# Changing an antibody Fv against adenosylcobinamide kinase

The target was adenosylcobinamide kinase from a Deltaproteobacteria bacterium.

Target sequence: MAEKEVIFFTGGARSGKSAAAQLEAEGLEGQLVYLATAEVRDDEMADRVKKHQLVRGARWSTLEEPLDLAGALRSIGEDKGGVLVDCLTLWTSNLLERHHGDVDSILAMVDEFISELQKRRLNVVVVTNETGSGIVPIEPLARSFRDLAGTINQRVAAVADRAYLVVSGLPLRLGKS

Starting Fv, with heavy (H:) and light (L:) chains each numbered sequentially: VH: EVQLQESGAELMKPGASVKISCKATGYDLTLGTTEWIKQRPGHSLEWIGEIFLLLNKIYYNEKVKGKVTFTADASSNTAYMQLSSLTSEDSAVYYCARWDGGEKYWGQGTTLTVSS VL: DIELTQSPATLSVTPGDSVSLSCRASQSVSSFLHWYQQKSHESPRLLIKYASTLMSGIPSRFSGSGSGTDFTLSINSVETEDFGVYFCQQGYGYPYTFGGGTKLDIK

Predicted complex (target, then binder):
């Protein structure tokens, strides 16, 4: 019986982390699910999403879920070869929006996602930005976002079997003993 | 102690514009979401949109696009909603509401009457 | 838009009765459903956030349950101050939407 893995990829903007994570997922057998945390709100965004789907190819299907990642994982059948979650950074932003800055409520949802990852029902590859990327432009808001994103990244990395930092397209294995 | 104080009742003519204010005391308006909600007599509550300064985002319900503009003034701790090109359909009570520390606070409501 | 259907529209009860109010969403809203009480000539008051979290200062006779599309607000042993209108609201998808309300009346 092949054991399922959780694999964590982090890096800075334009580090190649998404490409590295996609290559990792494509090393799995079977059909793959791209679990997108980005929201489609206008025609321009929808067009970008369709272009990305065409590039990924026929092995991939797309599931859009900006908030309930635990529920999304539960909805994916075990016949799938793996799931690429892209990305925790946007997920953190989405959670802040819909929980109106209520960190305790956000962390409860994060714990539910961690619980689903720990079940190892599926191979899951998770992508995030390294803490301190400039996603939130306003300094007071950047501090709150950065702290929460860092916490979420740490909790997901803690339950991953393998973790990588991607720099200039090169994955560096992070020290899990 | 968080309190939201809205501007007082408004009687307006069709075609005019009005700016409703929501002054917050006891907290910093920039740290959370300010929402605006409409309630017409005999109708349910209708979400107009929100301003979330934490993420530098504003969201409008599509049904009010072009009618409504949100602004905020951090120095006076006040959020604003401007309604333009008023019609009788705009006659309603308008609430501001705010999330802070996992709690939700409501203004007292602003009654807007649009009559010819 | 995500449509919320509340039932019943009106519920007439005697103080001391226990009641359940239903809210159904046209698509999943996960746990992003809030319950409000509105008394005549007052602003709404948040009772339950995120399906089941009771707000500070709300009596423990109020409780919420459900996820996805089906949600319930329960009131054990209704008191005279509980009469008014109850709204559900989803906070999952933009635009946020409210149900049509359930009026809780004295019998």
């Amino acid at each position: 019986m092949a054991e399922k893995e959780v694999i964590f990829f982090t890096g800075g903007a334009r580090s190649g982390k998404s490409a590295a994570a996609q290559l990792e997922a494509e090393g799995l057998e079977g059909q793959l699910v791209y679990l997108a945390t980005a929201e489609v709100r206008d025609d321009e965004m929808a067009d970008r999403v369709k272009k990305h789907q065409l590039v990924r190819g026929a092995r991939w299907s797309t599931l859009e879920e900006p908030l309930d990642l635990a529920g999304a994982l539960r909805s994916i059948g075990e016949d799938k070869g793996g799931v690429l979650v892209d990305c925790l950074t946007l997920w953190t932003s989405n959670l802040l929006e819909r929980h109106h800055g209520d960190v305790d409520s956000i962390l409860a949802m994060v714990d539910e996602f961690i619980s689903e990852l720990q079940k190892r029902r599926l191979n899951v590859v998770v992508v995030t930005n390294e803490t301190g990327s400039g996603i939130v432009p306003i300094e007071p808001l950047a501090r709150s976002f950065r702290d929460l994103a860092g916490t979420i990244n740490q909790r997901v990395a803690a339950v991953a079997d393998r973790a990588y930092l991607v720099v200039s397209g090169l994955p560096l294995r992070l020290g899990k003993s | 102690e968080v309190q939201l104080q809205e501007s007082g009742a408004e009687l307006m003519k069709p075609g005019a514009s009005v700016k409703i204010s929501c002054k917050a005391t006891g907290y910093d308006l920039t740290l959370g979401t300010t929402e605006w909600i409409k309630q017409r007599p005999g109708h349910s509550l209708e979400w107009i949109g929100e301003i979330f300064l934490l993420l530098n985002k504003i969201y409008y319900n599509e049904k009010v696009k072009g009618k409504v503009t949100f602004t905020a003034d951090a120095s006076s701790n006040t959020a604003y909603m401007q309604l333009s090109s008023l019609t009788s359909e705009d006659s309603a009570v308008y609430y501001c509401a705010r999330w802070d520390g996992g709690e939700k606070y409501w203004g007292q409501g602003t009654t807007l009457t649009v009559s010819s | 838009d995500i449509e919320l259907t509340q039932s019943p529209a009106t519920l007439s009860v005697t103080p001391g009765d226990s009641v359940s109010l239903s809210c159904r969403a046209s698509q999943s809203v996960s746990s992003f459903l809030h319950w409000y009480q509105q008394k005549s000539h007052e602003s709404p008051r948040l009772l339950i956030k995120y399906a089941s979290t009771l707000m500070s200062g709300i009596p423990s006779r109020f409780s919420g349950s459900g996820s996805g599309t089906d949600f319930t607000l329960s009131i054990n042993s209704v008191e005279t101050e509980d009469f008014g209108v109850y709204f559900c609201q989803q906070g999952y998808g933009y635009p946020y939407t409210f149900g049509g309300g359930t009026k809780l009346d004295i019998k």

All structures and binding outcomes here are predictions from modelled interfaces, not measurements.

## Around target H100 and R98

The first design changed T to L at position H:33, in CDR-H1, where the threonine hydrogen-bonded to target H100. By the model's reckoning, this variant was a far weaker binder than the parent sequence. It could not be placed reliably on the target, so its contacts were unknown. Leucine is larger and has no hydroxyl, so it probably gave up the hydrogen bond and may have crowded the histidine.

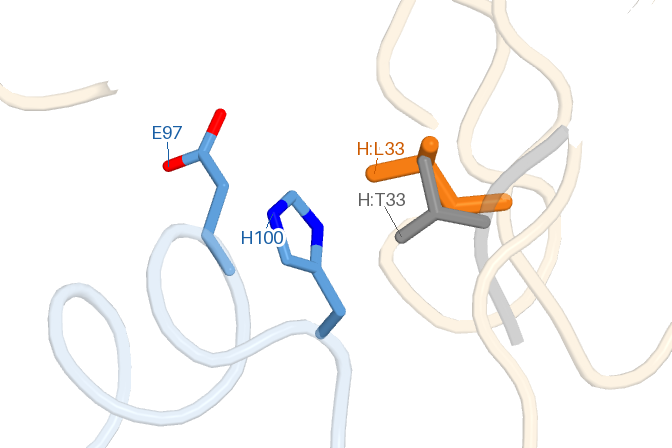
T to L at H:33 near target E97 and H100, with the old side chain in gray, the new one in orange and target residues in blue. Only one of the repeated predictions is pictured each time, with dashes for its possible hydrogen bonds; the discussion ignores those that don't recur across predictions.

The next design changed T to S at position H:34, a residue with no lasting hold on the target. With this change applied, predicted binding went up. The serine made no contact either, but H:L54 now rested against target L96, and L:Y96 against target H100. Removing a methyl group may have let the nearby loops settle differently. This design became the parent sequence.

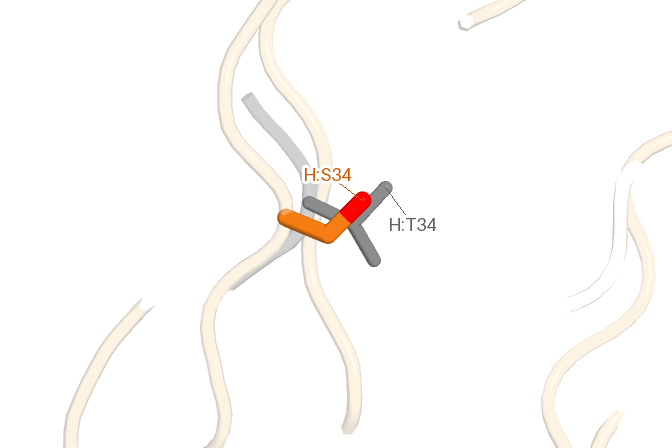
T to S at H:34, with no target residue near enough to draw.

In CDR-L3, G was changed to T at position L:91, where the glycine only grazed target R98. Introducing threonine sharply lowered predicted binding. It came no closer to R98, while L:Y96 lost target H100 and H:L55 lost target L96. L:Y94 gained a hydrogen bond to target E97, but H:E50 also came near that like charge. A branched side chain probably disturbed the fit of the surrounding loops, and glycine was kept.

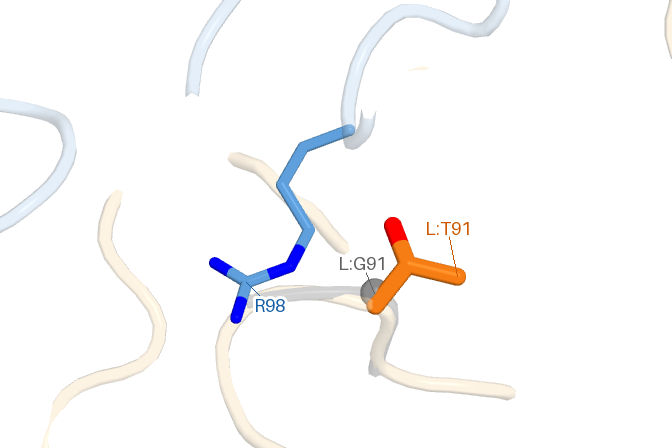
G to T at L:91 beside target R98.

## The acidic residues E97 and D102

One design combined D to T at position H:28 with K to N at position H:57. The aspartate had no regular target contact. The lysine formed a salt bridge with target E97 but also lay near the positive target R41. Together, the changes appeared to improve binding in the model.

H:T28 stayed out of contact, while H:N57 hydrogen-bonded to E97. H:F52 gained contact with target H100 and L:Y50 with target S105, although H:L55 lost target L96. A neutral amide may suit a spot between opposite charges, but neither change was tested alone. Both entered the parent sequence.

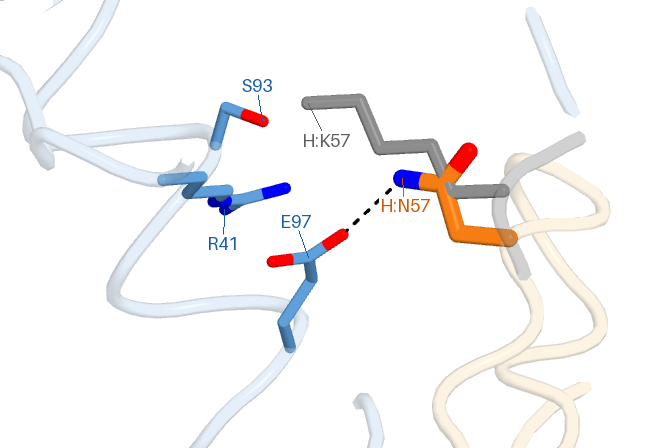
K to N at H:57 with target R41, S93 and E97.

Next came K to N at position L:49, a framework residue that formed a salt bridge with target D102. The model rated this variant a far weaker binder than the parent sequence. Asparagine made no lasting contact, H:W99 lost its hydrogen bond to target H100, and L:Y50 left target S105. The short, neutral side chain probably could not replace lysine's reach and charge, so lysine stayed.

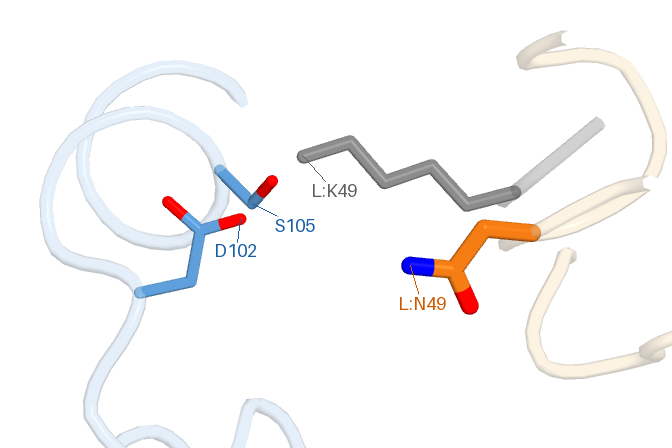
K to N at L:49 with target D102 and S105.

Another design paired N to D at position H:57 with Y to R at position L:96. The asparagine hydrogen-bonded to target E97, and the tyrosine lay against target R98 and H100. With both changes applied, predicted binding fell steeply, and no trustworthy bound structure emerged. Each change could have put like charges together, aspartate by E97 and arginine by R98, but their effects could not be separated. Neither was kept.

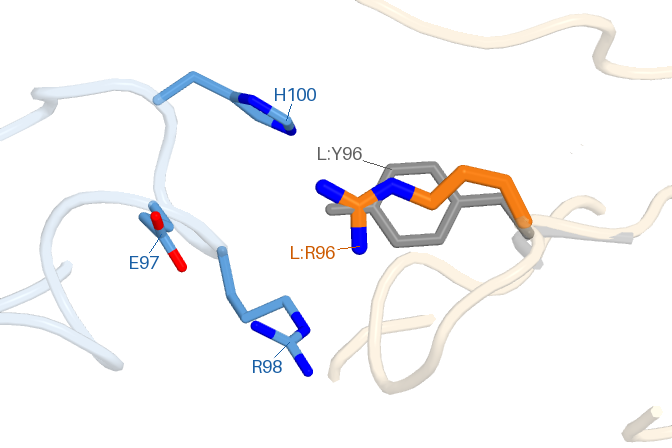
Y to R at L:96, with the variant overlaid on the earlier design's pose near target E97, R98 and H100.

## The L141 patch and the periphery

In CDR-H2, L was changed to P at position H:54, where the leucine touched target L96 and L141. Introducing proline raised predicted binding. It kept only the L141 contact, but H:T30 now reached target P140 and L:Y96 hydrogen-bonded to target R98. Meanwhile H:F52 left target L96, L:Y50 lost its hydrogen bond to the R98 backbone, and L:Y92 lost its packing against target E65. Proline restricts the backbone and may have held the loop in a useful shape while remaining nonpolar. This design became the parent sequence.

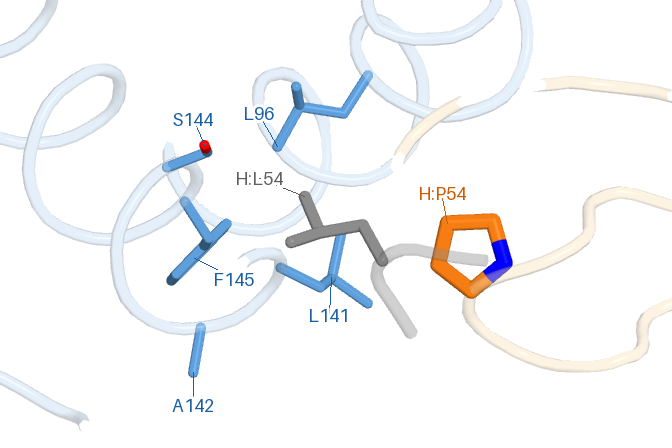
L to P at H:54 among target L96, L141, A142, S144 and F145.

The following design changed L to F at position H:29, which did not engage the target. This appeared to have little effect on modelled binding. Phenylalanine made no contact either, so the position probably just tolerated another hydrophobic residue. The parent sequence was retained.

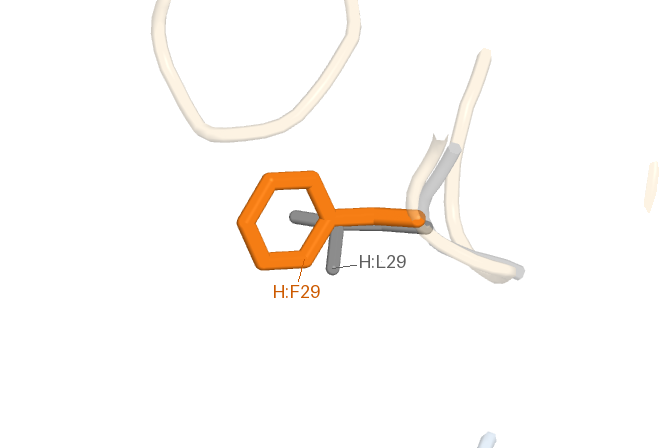
L to F at H:29, with no target residue in drawing range.

Then M to L at position L:55 was combined with G to T at position L:91. The methionine made no regular contact, and the glycine brushed target R98. By the model's reckoning, the variant was a weaker binder than the parent sequence. L:L55 remained out of contact, and L:T91 formed a backbone hydrogen bond with R98. However, H:T30 lost target P140, and H:L31 and H:L55 lost target L141. The Fv may have shifted away from that hydrophobic patch, and the pair was dropped.

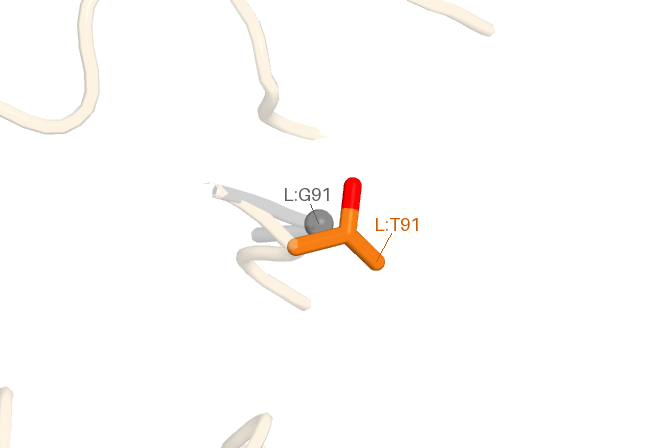
G to T at L:91, with no target residue close enough to show.

M to L at position L:55, the noncontacting methionine in CDR-L2, was then tested alone. With only this change applied, predicted binding stayed about flat, and leucine likewise made no contact. That pointed to the threonine at L:91 as the likely cause of the preceding loss. The parent sequence stayed as it was.

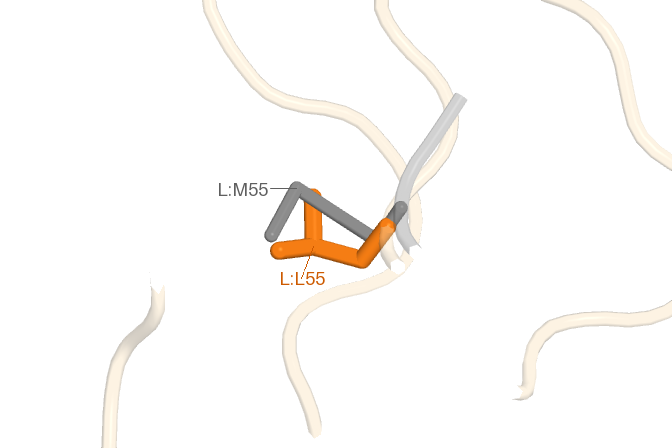
M to L at L:55, with no target residue near enough to draw.

## From target E97 to the light-chain contacts

L was changed to R at position H:55, where the leucine lay against target L141. Introducing arginine left predicted binding roughly intact. It kept the L141 contact and added a salt bridge with target E97 and a hydrogen bond to target S93, while H:N57 settled against E97. The cost of ordering and desolvating a long, charged side chain may have cancelled these gains. The change was not carried forward.

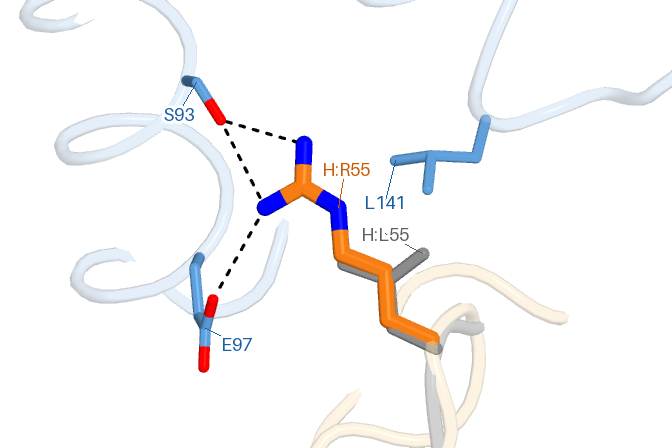
L to R at H:55 with target S93, E97 and L141.

K to N at position L:49 was tried again in the newer parent sequence, where lysine still paired with target D102. It appeared to impair modelled binding severely. The salt bridge vanished, and this time L:F32 lost target R98. The lost bridge was common to both tests, making it the likeliest cause, and lysine was kept.

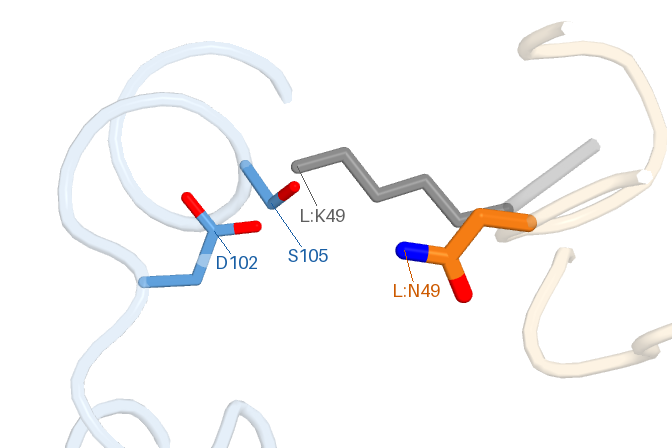
K to N at L:49 near target D102 and S105.

The next design combined E to R at position H:50 with L to Y at position H:55. The glutamate only skimmed target H100, and the leucine touched target L141. The model judged this variant a far weaker binder than the parent sequence. H:R50 formed a salt bridge with target E97 and H:Y55 kept L141, but H:Y59 lost its hold on E97 and H:T30 left target P140. Either larger side chain could have displaced existing contacts, and neither was adopted.

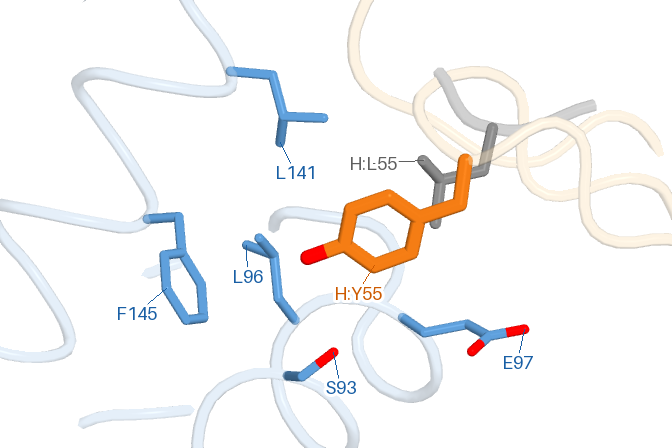
L to Y at H:55 among target S93, L96, E97, L141 and F145.

F to L at position H:52 was paired with S to Q at position L:30. The phenylalanine lay against target E97, and the serine touched and hydrogen-bonded to target D68. With both applied, predicted binding dropped sharply. H:L52 moved to target L96, and L:Q30 bonded to target E65 instead of D68. Hydrogen bonds from L:Y92 to E65 and H:N57 to E97 disappeared, as did the H:T30 contact with target P140. The longer glutamine may have competed with L:Y92, although the loss of the aromatic ring could also have mattered. Both changes were discarded.

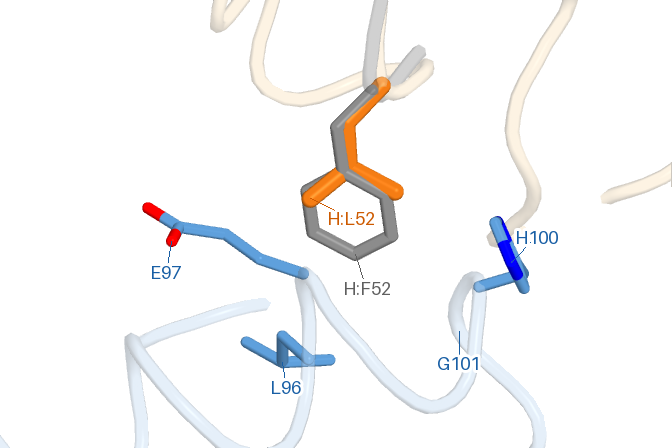
F to L at H:52, with the old binder overlaid on the new pose near target L96, E97, H100 and G101.

Another design changed G to Y at position L:91, the glycine at the fringe of target R98. Introducing tyrosine greatly lowered predicted binding. The ring reached target H100 and L:Y50 gained a hydrogen bond to target H99, but L:F32 lost target R98, L:Y92 lost target L67, and H:T30 lost target P140. As with threonine, the site seemed to lack room for a side chain or to need glycine's backbone freedom. Glycine stayed.

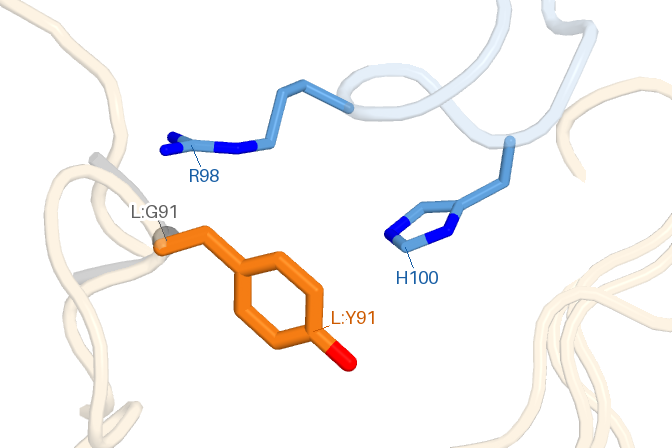
G to Y at L:91 with target R98 and H100.

E to Y at position H:50 was combined with F to L at position H:52. The glutamate made marginal contact with target H100, and the phenylalanine rested on target E97. The pair appeared to impair binding in the model. Both new residues touched E97, and H:Y50 hydrogen-bonded to it, but H:N57 and H:Y59 lost their own bonds to E97 and H:T30 left target P140. The tyrosine may have displaced established partners, though its effect was not isolated. The parent sequence was retained.

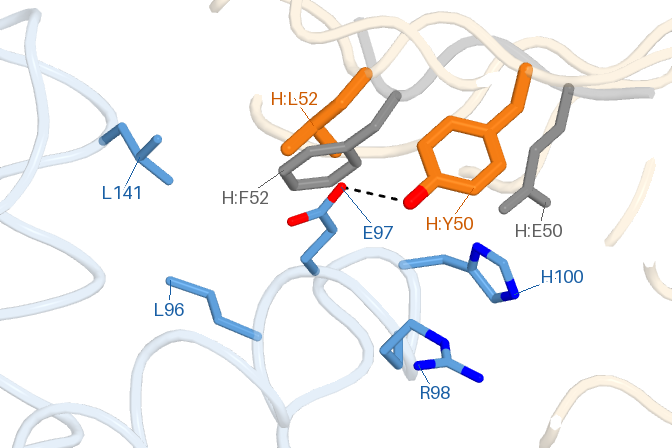
E to Y at H:50 and F to L at H:52 with target L96, E97, R98, H100 and L141.

## What the target wants from a binder

The best design carried D to T at H:28, T to S at H:34, L to P at H:54 and K to N at H:57. It was predicted to bind far better than the starting Fv, with a confidently modelled interface.

Final sequence: VH: EVQLQESGAELMKPGASVKISCKATGYTLTLGTSEWIKQRPGHSLEWIGEIFLPLNNIYYNEKVKGKVTFTADASSNTAYMQLSSLTSEDSAVYYCARWDGGEKYWGQGTTLTVSS VL: DIELTQSPATLSVTPGDSVSLSCRASQSVSSFLHWYQQKSHESPRLLIKYASTLMSGIPSRFSGSGSGTDFTLSINSVETEDFGVYFCQQGYGYPYTFGGGTKLDIK

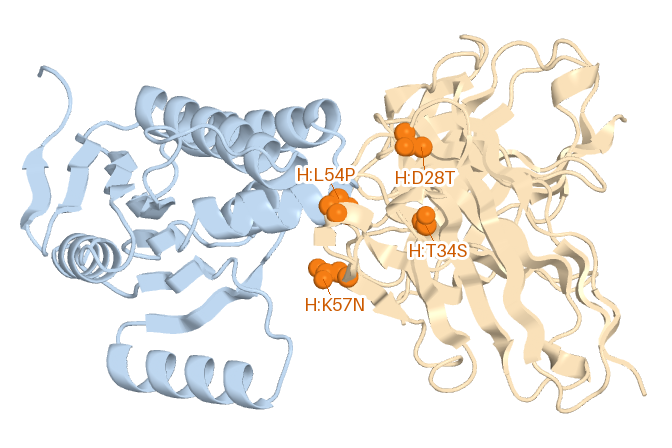
The whole final complex, with the target in pale blue, the binder in pale orange and side chains that differ from the start as orange spheres.

The predictions favored a positive lysine at L:49 for target D102 and a small, polar threonine at H:33 for target H100, which H:W99 also touched. At target E97, they favored neutral hydrogen-bond donors, H:N57 and H:Y59, beside the ring of H:F52. Target P140 met H:T30, and target L141 met nonpolar H:L31, H:P54 and H:L55.

The light chain's aromatic residues, L:F32, L:Y50, L:Y92, L:Y94 and L:Y96, covered target L67, R98, H99 and their neighbours, while the small hydroxyl side chain of L:S30 bonded to target D68. Most of these were never varied alone, so their roles rested on modelled contacts.

The predictions disfavored replacing glycine at L:91, removing the charge at L:49 and putting leucine at H:33. With less certainty, since these came in pairs, they also disfavored like charges beside target E97 or R98, bulkier residues at H:50 and leucine at H:52. New salt bridges to E97 brought no predicted gain, so an added contact is best judged together with whatever it displaces.